Designing an antibody against a staphylococcal regulator

The target is a helix-turn-helix transcriptional regulator from Staphylococcus: MNIKARRKEINVALANRETNLKQVSKEIGMSPTNLYNIVGDKPTLKGALKLAKYLDGQLEDYFEIDIEE

The starting antibody Fv, numbered sequentially along each chain, is: VH: EVQLQESGPGLVKPSETLSLTCTVSGDSLSKYLLNWIRQPPGRALEWMGYILSEGYSVYSLSLRSRITISRDTSKNQYSLRLSSVTAADTAMYYCALTRKSRLSTDYWGQGTTVTVSS VL: DIVLTQSPSSLSASVGDRVTITCRASESLNPRRSRLMHWFQQKPGKAPKLLIYLLSRLQSGVPSRFSGSGSGTDFTLTISSLQPEDFATYYCQQSKFQSPTFGQGTKLEIK

Here is the predicted structure of the unmutated complex.
């Protein structure tokens, strides 16, 4: 399973809320470094689910998911 | 082999909390989403939510104000709590495992019937 | 949410018949989502059993007379030669990490 952030959609949602990833990390109980990894090179399913919930959406709104099988 | 077993009261009074347990054995749960899925008599299956092996829960939008799915980390036991039940919550309740790698729900418990009645 | 509508709702057939059950999605599914269609068999008083996963792959222990196909809005389960043990209700499912949905079921009875 490969997870990739939809950075454009995430950035638009952050701008609409007048916030940034550092502030969001505090609100969802995650280190800034961990959240940067979720939207960058090292997404995890749990982290992606937490960010999507914060943005009031579903996982697939903000992350592209490829099933390897 | 993987096995799941639901348990809990078969009868719940209106306005009270439905509480069920799922016991899981046979494999590492990091590969799976543990779901609760219900089926009202004569109706379609309805996904209620799941919990990750890390303890993070995801709920259906329609139930999220009334539902809690939790895990006992010292046991392979998972709990469903559904508050403020009505007759509409009468159903067969299943726990089931979805493989993350293919999003298929390979393993199901036998189910337990819950009737909401006075 | 994606609504899945199965047809027929019920069906009578004889042993040896070729049976086709359809599942129609309320909106067209792109190829990635079309692959996330699964089929289940459920007998009275029993839990659903996975038959077909990822559109067309047979679950372990499922006879080769079962097959699945489709894309977009239209998906099918085919039983090439119906056997007595195939009496059941059949469900399609589209899967996602949030809000998977099931078809309403197709009940298959012996004539």
């Amino acid at each position: 399973m490969n997870i990739k952030a939809r950075r454009k959609e995430i950035n638009v949602a952050l701008a609409n809320r007048e916030t940034n990833l550092k502030q969001v990390s505090k609100e969802i109980g995650m280190s800034p470094t961990n959240l940067y990894n979720i939207v960058g090179d090292k997404p995890t399913l749990k982290g992606a689910l937490k960010l999507a919930k914060y943005l009031d959406g579903q996982l697939e709104d903000y992350f592209e998911i490829d099933i390897e099988e | 082999e993987v096995q799941l077993q639901e348990s809990g009261p078969g009868l719940v009074k209106p306005s009270e909390t439905l509480s069920l347990t799922c016991t899981v054995s046979g494999d590492s749960l990091s590969k799976y989403l543990l779901n609760w899925i219900r089926q009202p008599p004569g109706r379609a299956l309805e996904w209620m939510g799941y919990i990750l092996s890390e303890g993070y829960s995801v709920y259906s939008l329609s139930l999220r104000s009334r539902i809690t799915i939790s895990r006992d980390t010292s046991k392979n036991q998972y709990s469903l709590r559904l508050s403020s039940v009505t007759a509409a919550d009468t159903a067969m309740y299943y726990c089931a495992l979805t493989r993350k790698s293919r999003l298929s729900t390979d393993y199901w418990g036998q189910g337990t019937t819950v009737t909401v009645s006075s | 949410d994606i609504v899945l509508t199965q047809s027929p709702s019920s069906l009578s057939a004889s042993v040896g018949d070729r049976v086709t059950i359809t599942c129609r999605a309320s909106e067209s599914l792109n190829p990635r989502r079309s692959r996330l269609m699964h089929w289940f068999q459920q007998k009275p008083g029993k839990a659903p059993k996975l038959l077909i996963y990822l559109l067309s792959r047979l679950q372990s222990g499922v006879p080769s007379r079962f097959s699945g196909s489709g894309s977009g809005t239209d998906f099918t389960l085919t039983i090439s030669s119906l056997q007595p043990e195939d009496f059941a209700t059949y469900y399609c499912q589209q899967s996602k990490f949030q809000s998977p949905t099931f078809g309403q079921g197709t009940k298959l009875e012996i004539k």

All structures and outcomes here are computed predictions, plausible but untested by experiment.

Problem. Heavy L33 only grazes target L45. How does the L33→H variant stack up against the starting design, our reference?

Solution. Behind it in predicted binding. Histidine finds no lasting contact, and heavy K100 leaves target L45. A polar ring may suit this hydrophobic spot poorly.

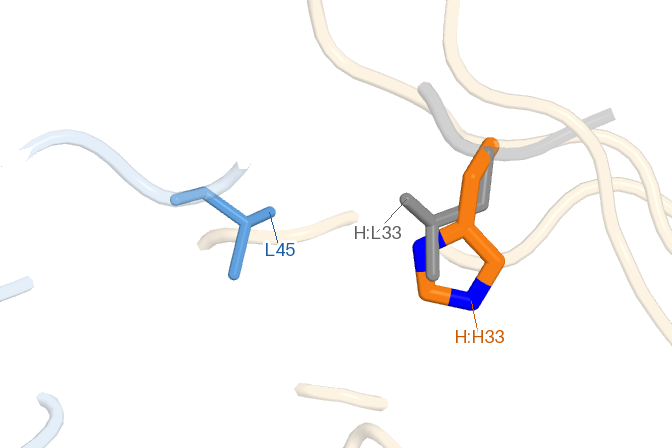
Heavy L33→H beside target L45, with the old side chain gray, the new one orange and the target blue. Here and below, any dashes link polar atoms that lie close in one sampled model; the discussion ignores those that don't recur across predictions.

Problem. Heavy K100 touches target L45, light R35 hydrogen-bonds to target E69's backbone, and light Q98 meets target L49, Q58 and L59. Would you expect K100→F, R35→Y and Q98→T to help?

Solution. No, they are predicted to hinder binding. F100 keeps L45, Y35 disengages, and T98 reaches target E60 but leaves L49. No single mutation can be blamed.

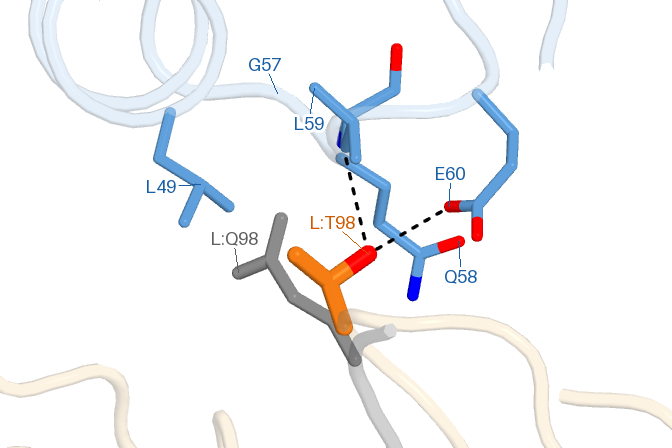
Light Q98→T with target L49, Q58, L59 and E60.

Problem. Light K96 brushes target Q58 and E60, while light F97 nestles against target M1, L45, L59 and I65. What do you anticipate from K96→Y with F97→W?

Solution. A predicted improvement, and this becomes the reference. Y96 rests on E60 and hydrogen-bonds to its backbone. W97 occupies the same hydrophobic patch and may fill it better, though this round cannot divide the credit.

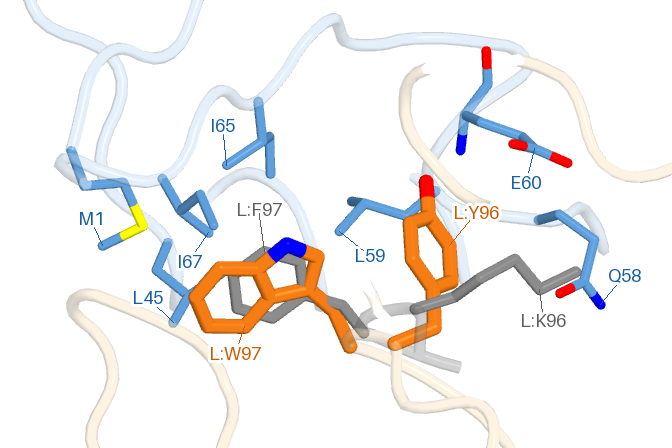
Light K96→Y and F97→W with target M1, L45, L59, E60 and I65.

Problem. Light R32 forms a salt bridge with target D66, light L36 skims target I67, and light L54 touches target E69. How does a variant with R32→G, L36→W and L54→Y compare?

Solution. Far behind the reference, as modelled. G32 loses the bridge, W36 gains nothing, and Y54 shifts to I67. Removing positive charge beside an acidic stretch may contribute.

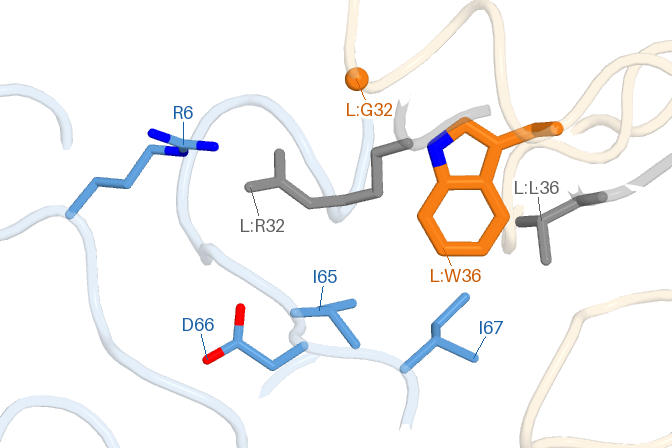
Light R32→G and L36→W with target D66 and I67.

Problem. Light R33 grazes target E60, while light R35 and Y96 hydrogen-bond to the target backbone at E69 and E60 respectively. Should R33→G, R35→H and Y96→I help?

Solution. No, predicted binding falls sharply. G33 and H35 hold nothing, I96 makes only glancing contact, and light W97 loses target I65. Together, the mutations may unsettle these loops.

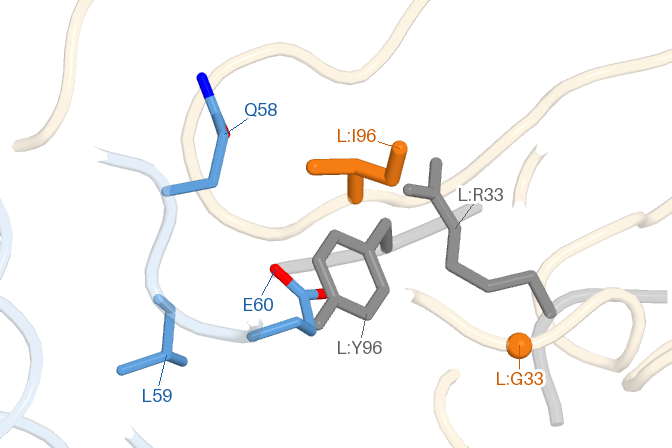
Light Y96→I and R33→G with target Q58, L59 and E60.

Problem. Light R35 and R57 both hold target E69, and light W97 covers the hydrophobic patch. What would follow from R35→L, R57→Y and W97→D?

Solution. A large predicted decline. The antibody cannot be placed reliably, so contacts offer no explanation. Putting a charge against hydrophobic residues is one plausible cost.

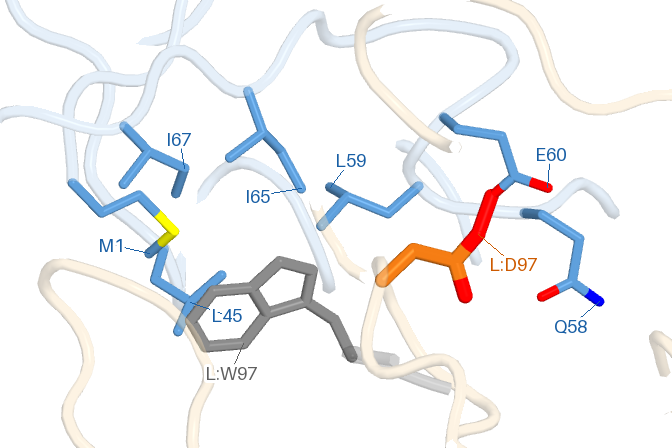
Light W97→D with target M1, L45, L59 and I65.

Problem. Heavy Y56 lies against target K46, L49 and K50, heavy S101 pairs backbones with target E68 and E69, and heavy R102 salt-bridges E69. Where do Y56→F, S101→N and R102→Q leave the design?

Solution. Behind the reference in predicted binding. F56 keeps its neighbours and N101 hydrogen-bonds to E68, but Q102 gives up the salt bridge, which may explain part of the loss.

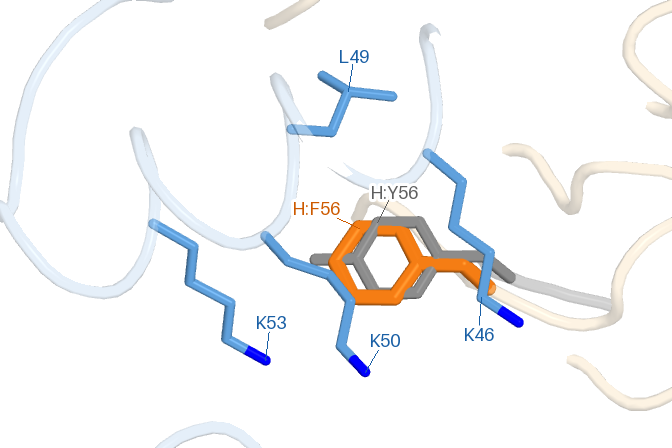
Heavy Y56→F with target K46, L49 and K50.

Problem. Light W97 sits on the hydrophobic patch, and light Q98 meets target L49, Q58 and L59. Would W97→F with Q98→E aid engagement?

Solution. No, the pair is expected to hinder it. Both positions keep their partners, although heavy L52 leaves target L45. Perhaps the smaller ring fills the patch less fully.

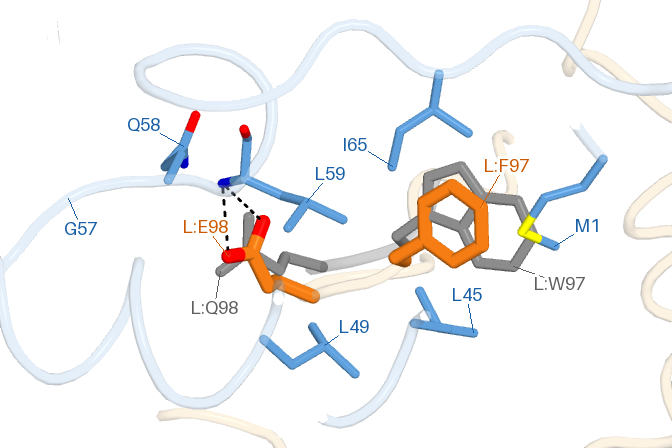
Light W97→F and Q98→E with target M1, L45, Q58 and L59.

Problem. Heavy L52 touches target L45 and K46, heavy R102 pairs with target E69, and light W97 covers its patch. What do you expect of L52→I, R102→H and W97→F?

Solution. A steep computed decline. I52 loses L45, H102 loses the salt bridge, and F97 keeps the patch while adding target I67. The lost charge and smaller ring are both suspects.

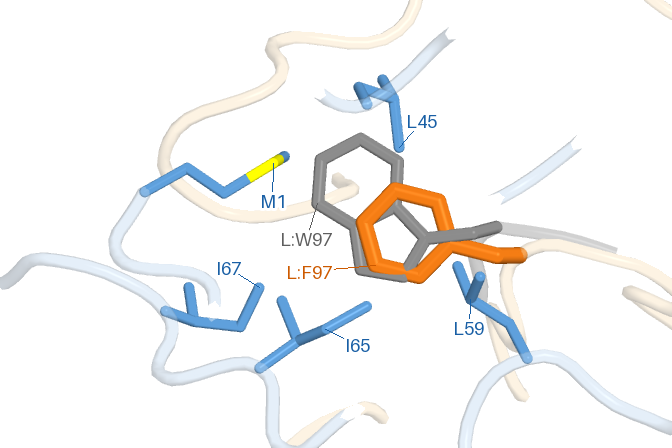
Light W97→F with target M1, L45, L59, I65 and I67.

Problem. Heavy S101 makes backbone hydrogen bonds with target E68 and E69. How does S101→D measure up?

Solution. Ahead in predicted binding, so it joins the reference. D101 keeps the backbone bond to E68 despite their like charges, and heavy R102 gains a salt bridge to E68. Aspartate may position that arginine well enough to outweigh the repulsion.

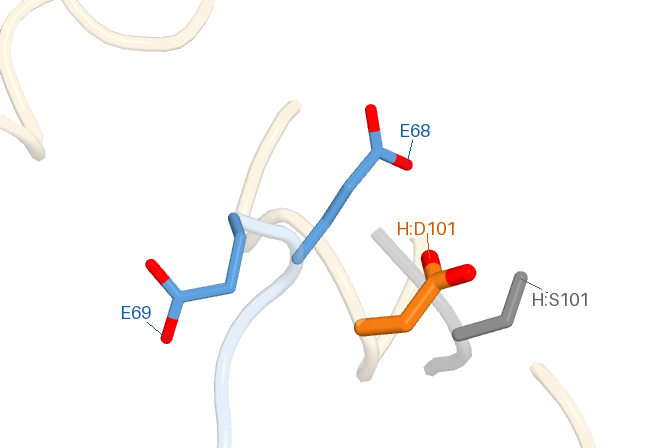
Heavy S101→D with target E68 and E69.

Problem. Light R33 now just brushes target Q58. Would you expect R33→N to help?

Solution. No, modelled binding weakens. N33 hydrogen-bonds to target E60, but light R32 and Y96 lose their bonds to that residue. The new contact may displace more useful ones.

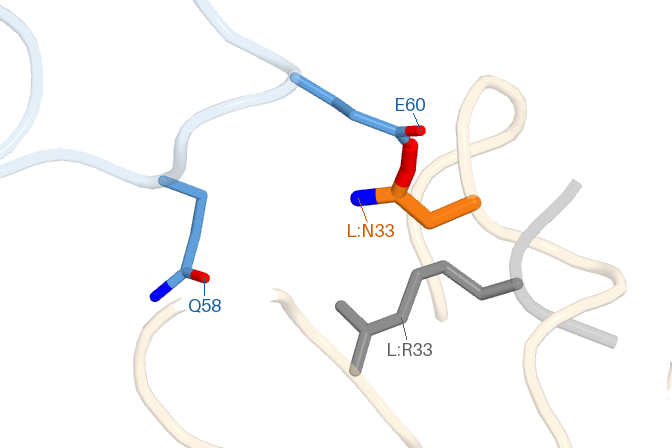
Light R33→N with target Q58 and E60.

Problem. Heavy K100 touches target M1 and L45, light L36 skims target I67, and light W97 spans the patch and hydrogen-bonds to target E60. What would K100→V, L36→I and W97→M bring?

Solution. A large predicted loss. V100 retains only M1, I36 stays peripheral, and M97 reaches only target L45 and L59. Thinner coverage of the patch probably contributes.

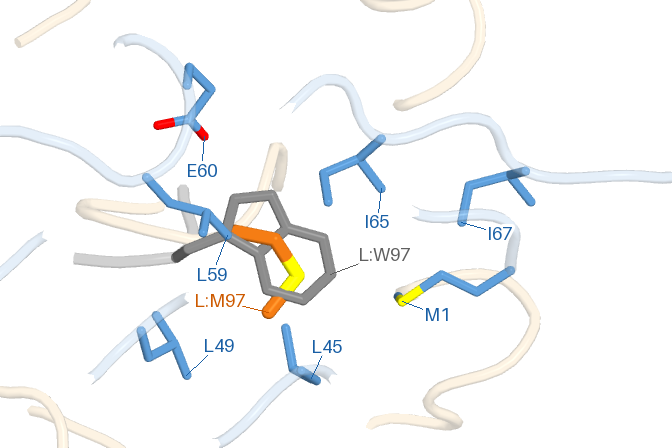
Light W97→M with target M1, L45, L59, E60 and I65.

Problem. Light Y96 rests on target Q58 and E60, bonding to the latter's backbone. How does Y96→G stack up?

Solution. Roughly level in predicted binding, and the reference keeps tyrosine. Glycine holds no contact, so the ring seems dispensable. This hints that light W97 drives the gain in round 3.

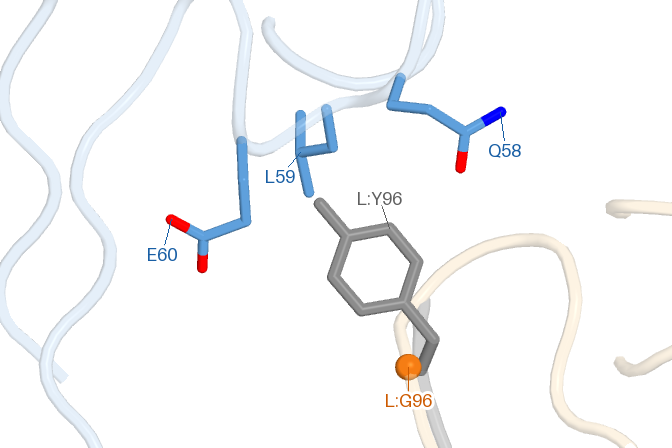
Light Y96→G with target Q58, L59 and E60.

Problem. Heavy Y56 lies along target K46, L49 and K50. Should Y56→F help on its own?

Solution. No, it is predicted to hurt. F56 touches the same residues, so its own contacts do not explain why. Losing the hydroxyl may shift the fit, since heavy L52 leaves target L45 and light R57 loses a salt bridge to target E68.

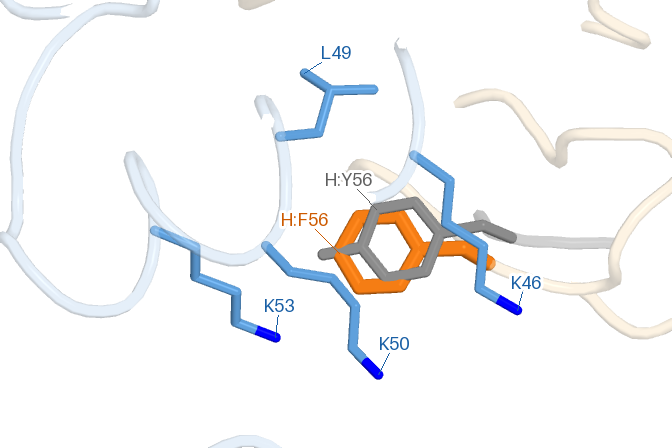
Heavy Y56→F with target K46, L49, K50 and K53.

Problem. Heavy Y56 has those same neighbours, and light Y53, in the framework, grazes target E68. What do you anticipate from Y56→S with Y53→F?

Solution. A large drop in computed binding. S56 scarcely reaches target K46, F53 has no stable partner, and heavy K100 leaves the patch. Serine is probably too small to replace the ring, though neither mutation is tested alone.

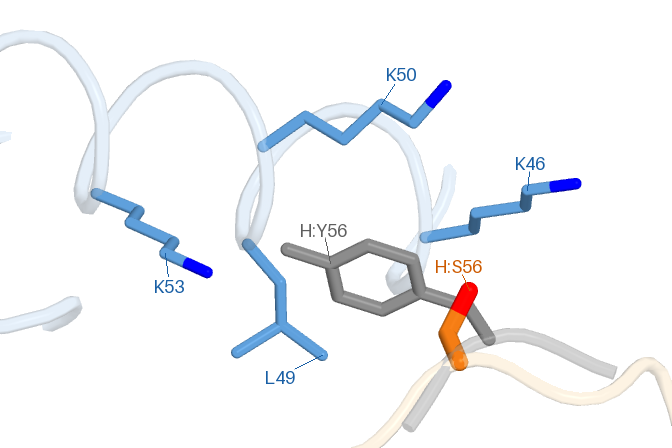
Heavy Y56→S with target K46, L49 and K50.

Problem. Heavy L52 touches target L45 and K46, and heavy V58 touches target L49. How does L52→F with V58→I fare against the reference?

Solution. Far behind, by prediction. Both keep their contacts and F52 adds L49, but heavy K100 leaves the patch and heavy D101 loses its backbone bond to target E68. The extra bulk may pry that loop away.

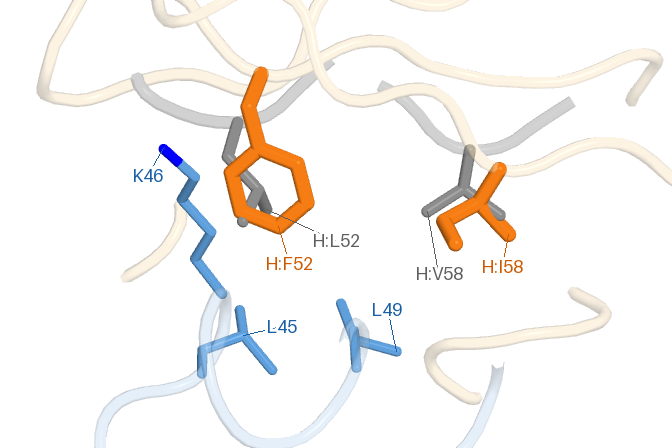
Heavy L52→F and V58→I with target L45, K46 and L49.

Problem. Light Q98 touches target Q58 and L59 and hydrogen-bonds to the target backbone at G57 and L59. Would Q98→E alone help?

Solution. No, predicted engagement seems unaffected, and the reference stands. E98 loses the G57 bond but keeps the rest, probably because its shape is so similar.

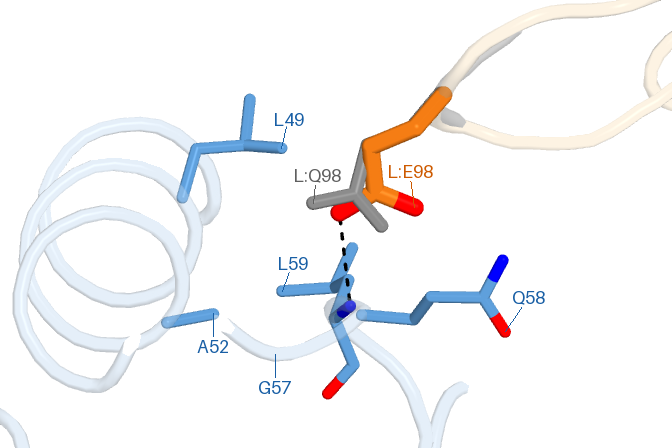
Light Q98→E with target G57, Q58 and L59.

Problem. Heavy L52 meets target L45 and K46, light Q98 meets target G57 through L59, and light P100 has no regular target partner. What would L52→I, Q98→E and P100→A do?

Solution. They improve predicted binding, and all are kept. I52 retains its partners, E98 holds Q58 and the L59 backbone, and A100 stays out of contact. Heavy E54 now engages target K46. Subtle loop adjustments may be responsible, but no single mutation can claim the gain.

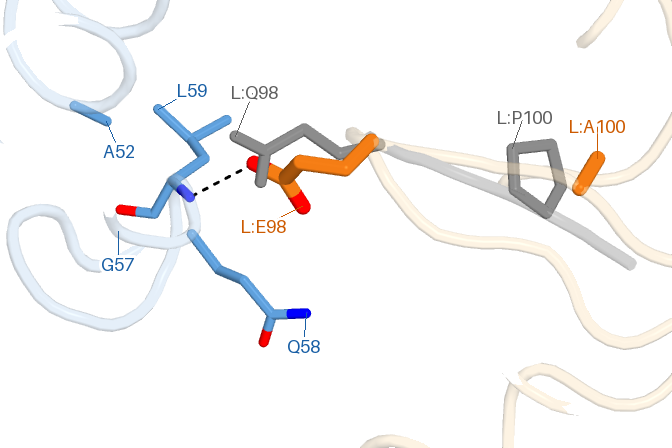
Light Q98→E and P100→A with target G57, Q58 and L59.

The best design carries heavy L52→I and S101→D with light K96→Y, F97→W, Q98→E and P100→A. Its interface is confidently modelled, and it is predicted to bind far better than the start: VH: EVQLQESGPGLVKPSETLSLTCTVSGDSLSKYLLNWIRQPPGRALEWMGYIISEGYSVYSLSLRSRITISRDTSKNQYSLRLSSVTAADTAMYYCALTRKDRLSTDYWGQGTTVTVSS VL: DIVLTQSPSSLSASVGDRVTITCRASESLNPRRSRLMHWFQQKPGKAPKLLIYLLSRLQSGVPSRFSGSGSGTDFTLTISSLQPEDFATYYCQQSYWESATFGQGTKLEIK

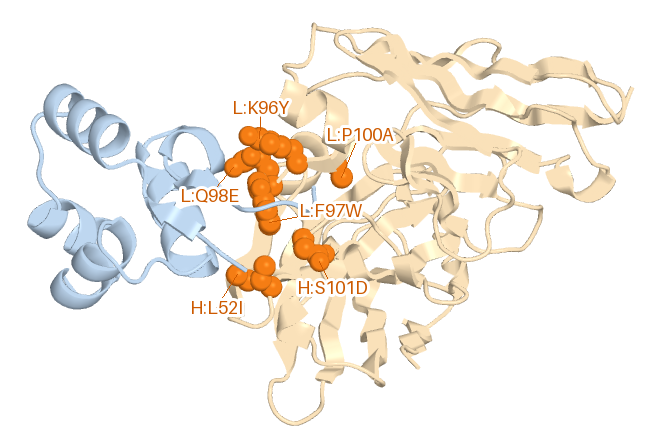
The whole final complex, with the target pale blue, the binder pale orange and the mutated side chains as orange spheres.

What, then, does this target want? The predictions favor a large aromatic residue at light 97, preferably tryptophan, over target M1, L45, L59 and I65, with the long side chain of heavy K100 alongside. On the target helix spanning L45 to K50, they favor tyrosine at heavy 56 and a medium aliphatic residue at heavy 52. Light 98 accepts glutamine or glutamate beside target Q58, while light 96 can do without its ring.

Around target E60, E68 and E69, the predictions favor arginines at heavy 102 and light 32, 35 and 57, although these are only ever replaced in combination with other mutations. Aspartate is favored at heavy 101, which pairs with the target's backbone. They disfavor stripping away those arginines or light R33, shrinking or charging light 97, removing the hydroxyl of heavy Y56, and enlarging heavy 52 and 58 together.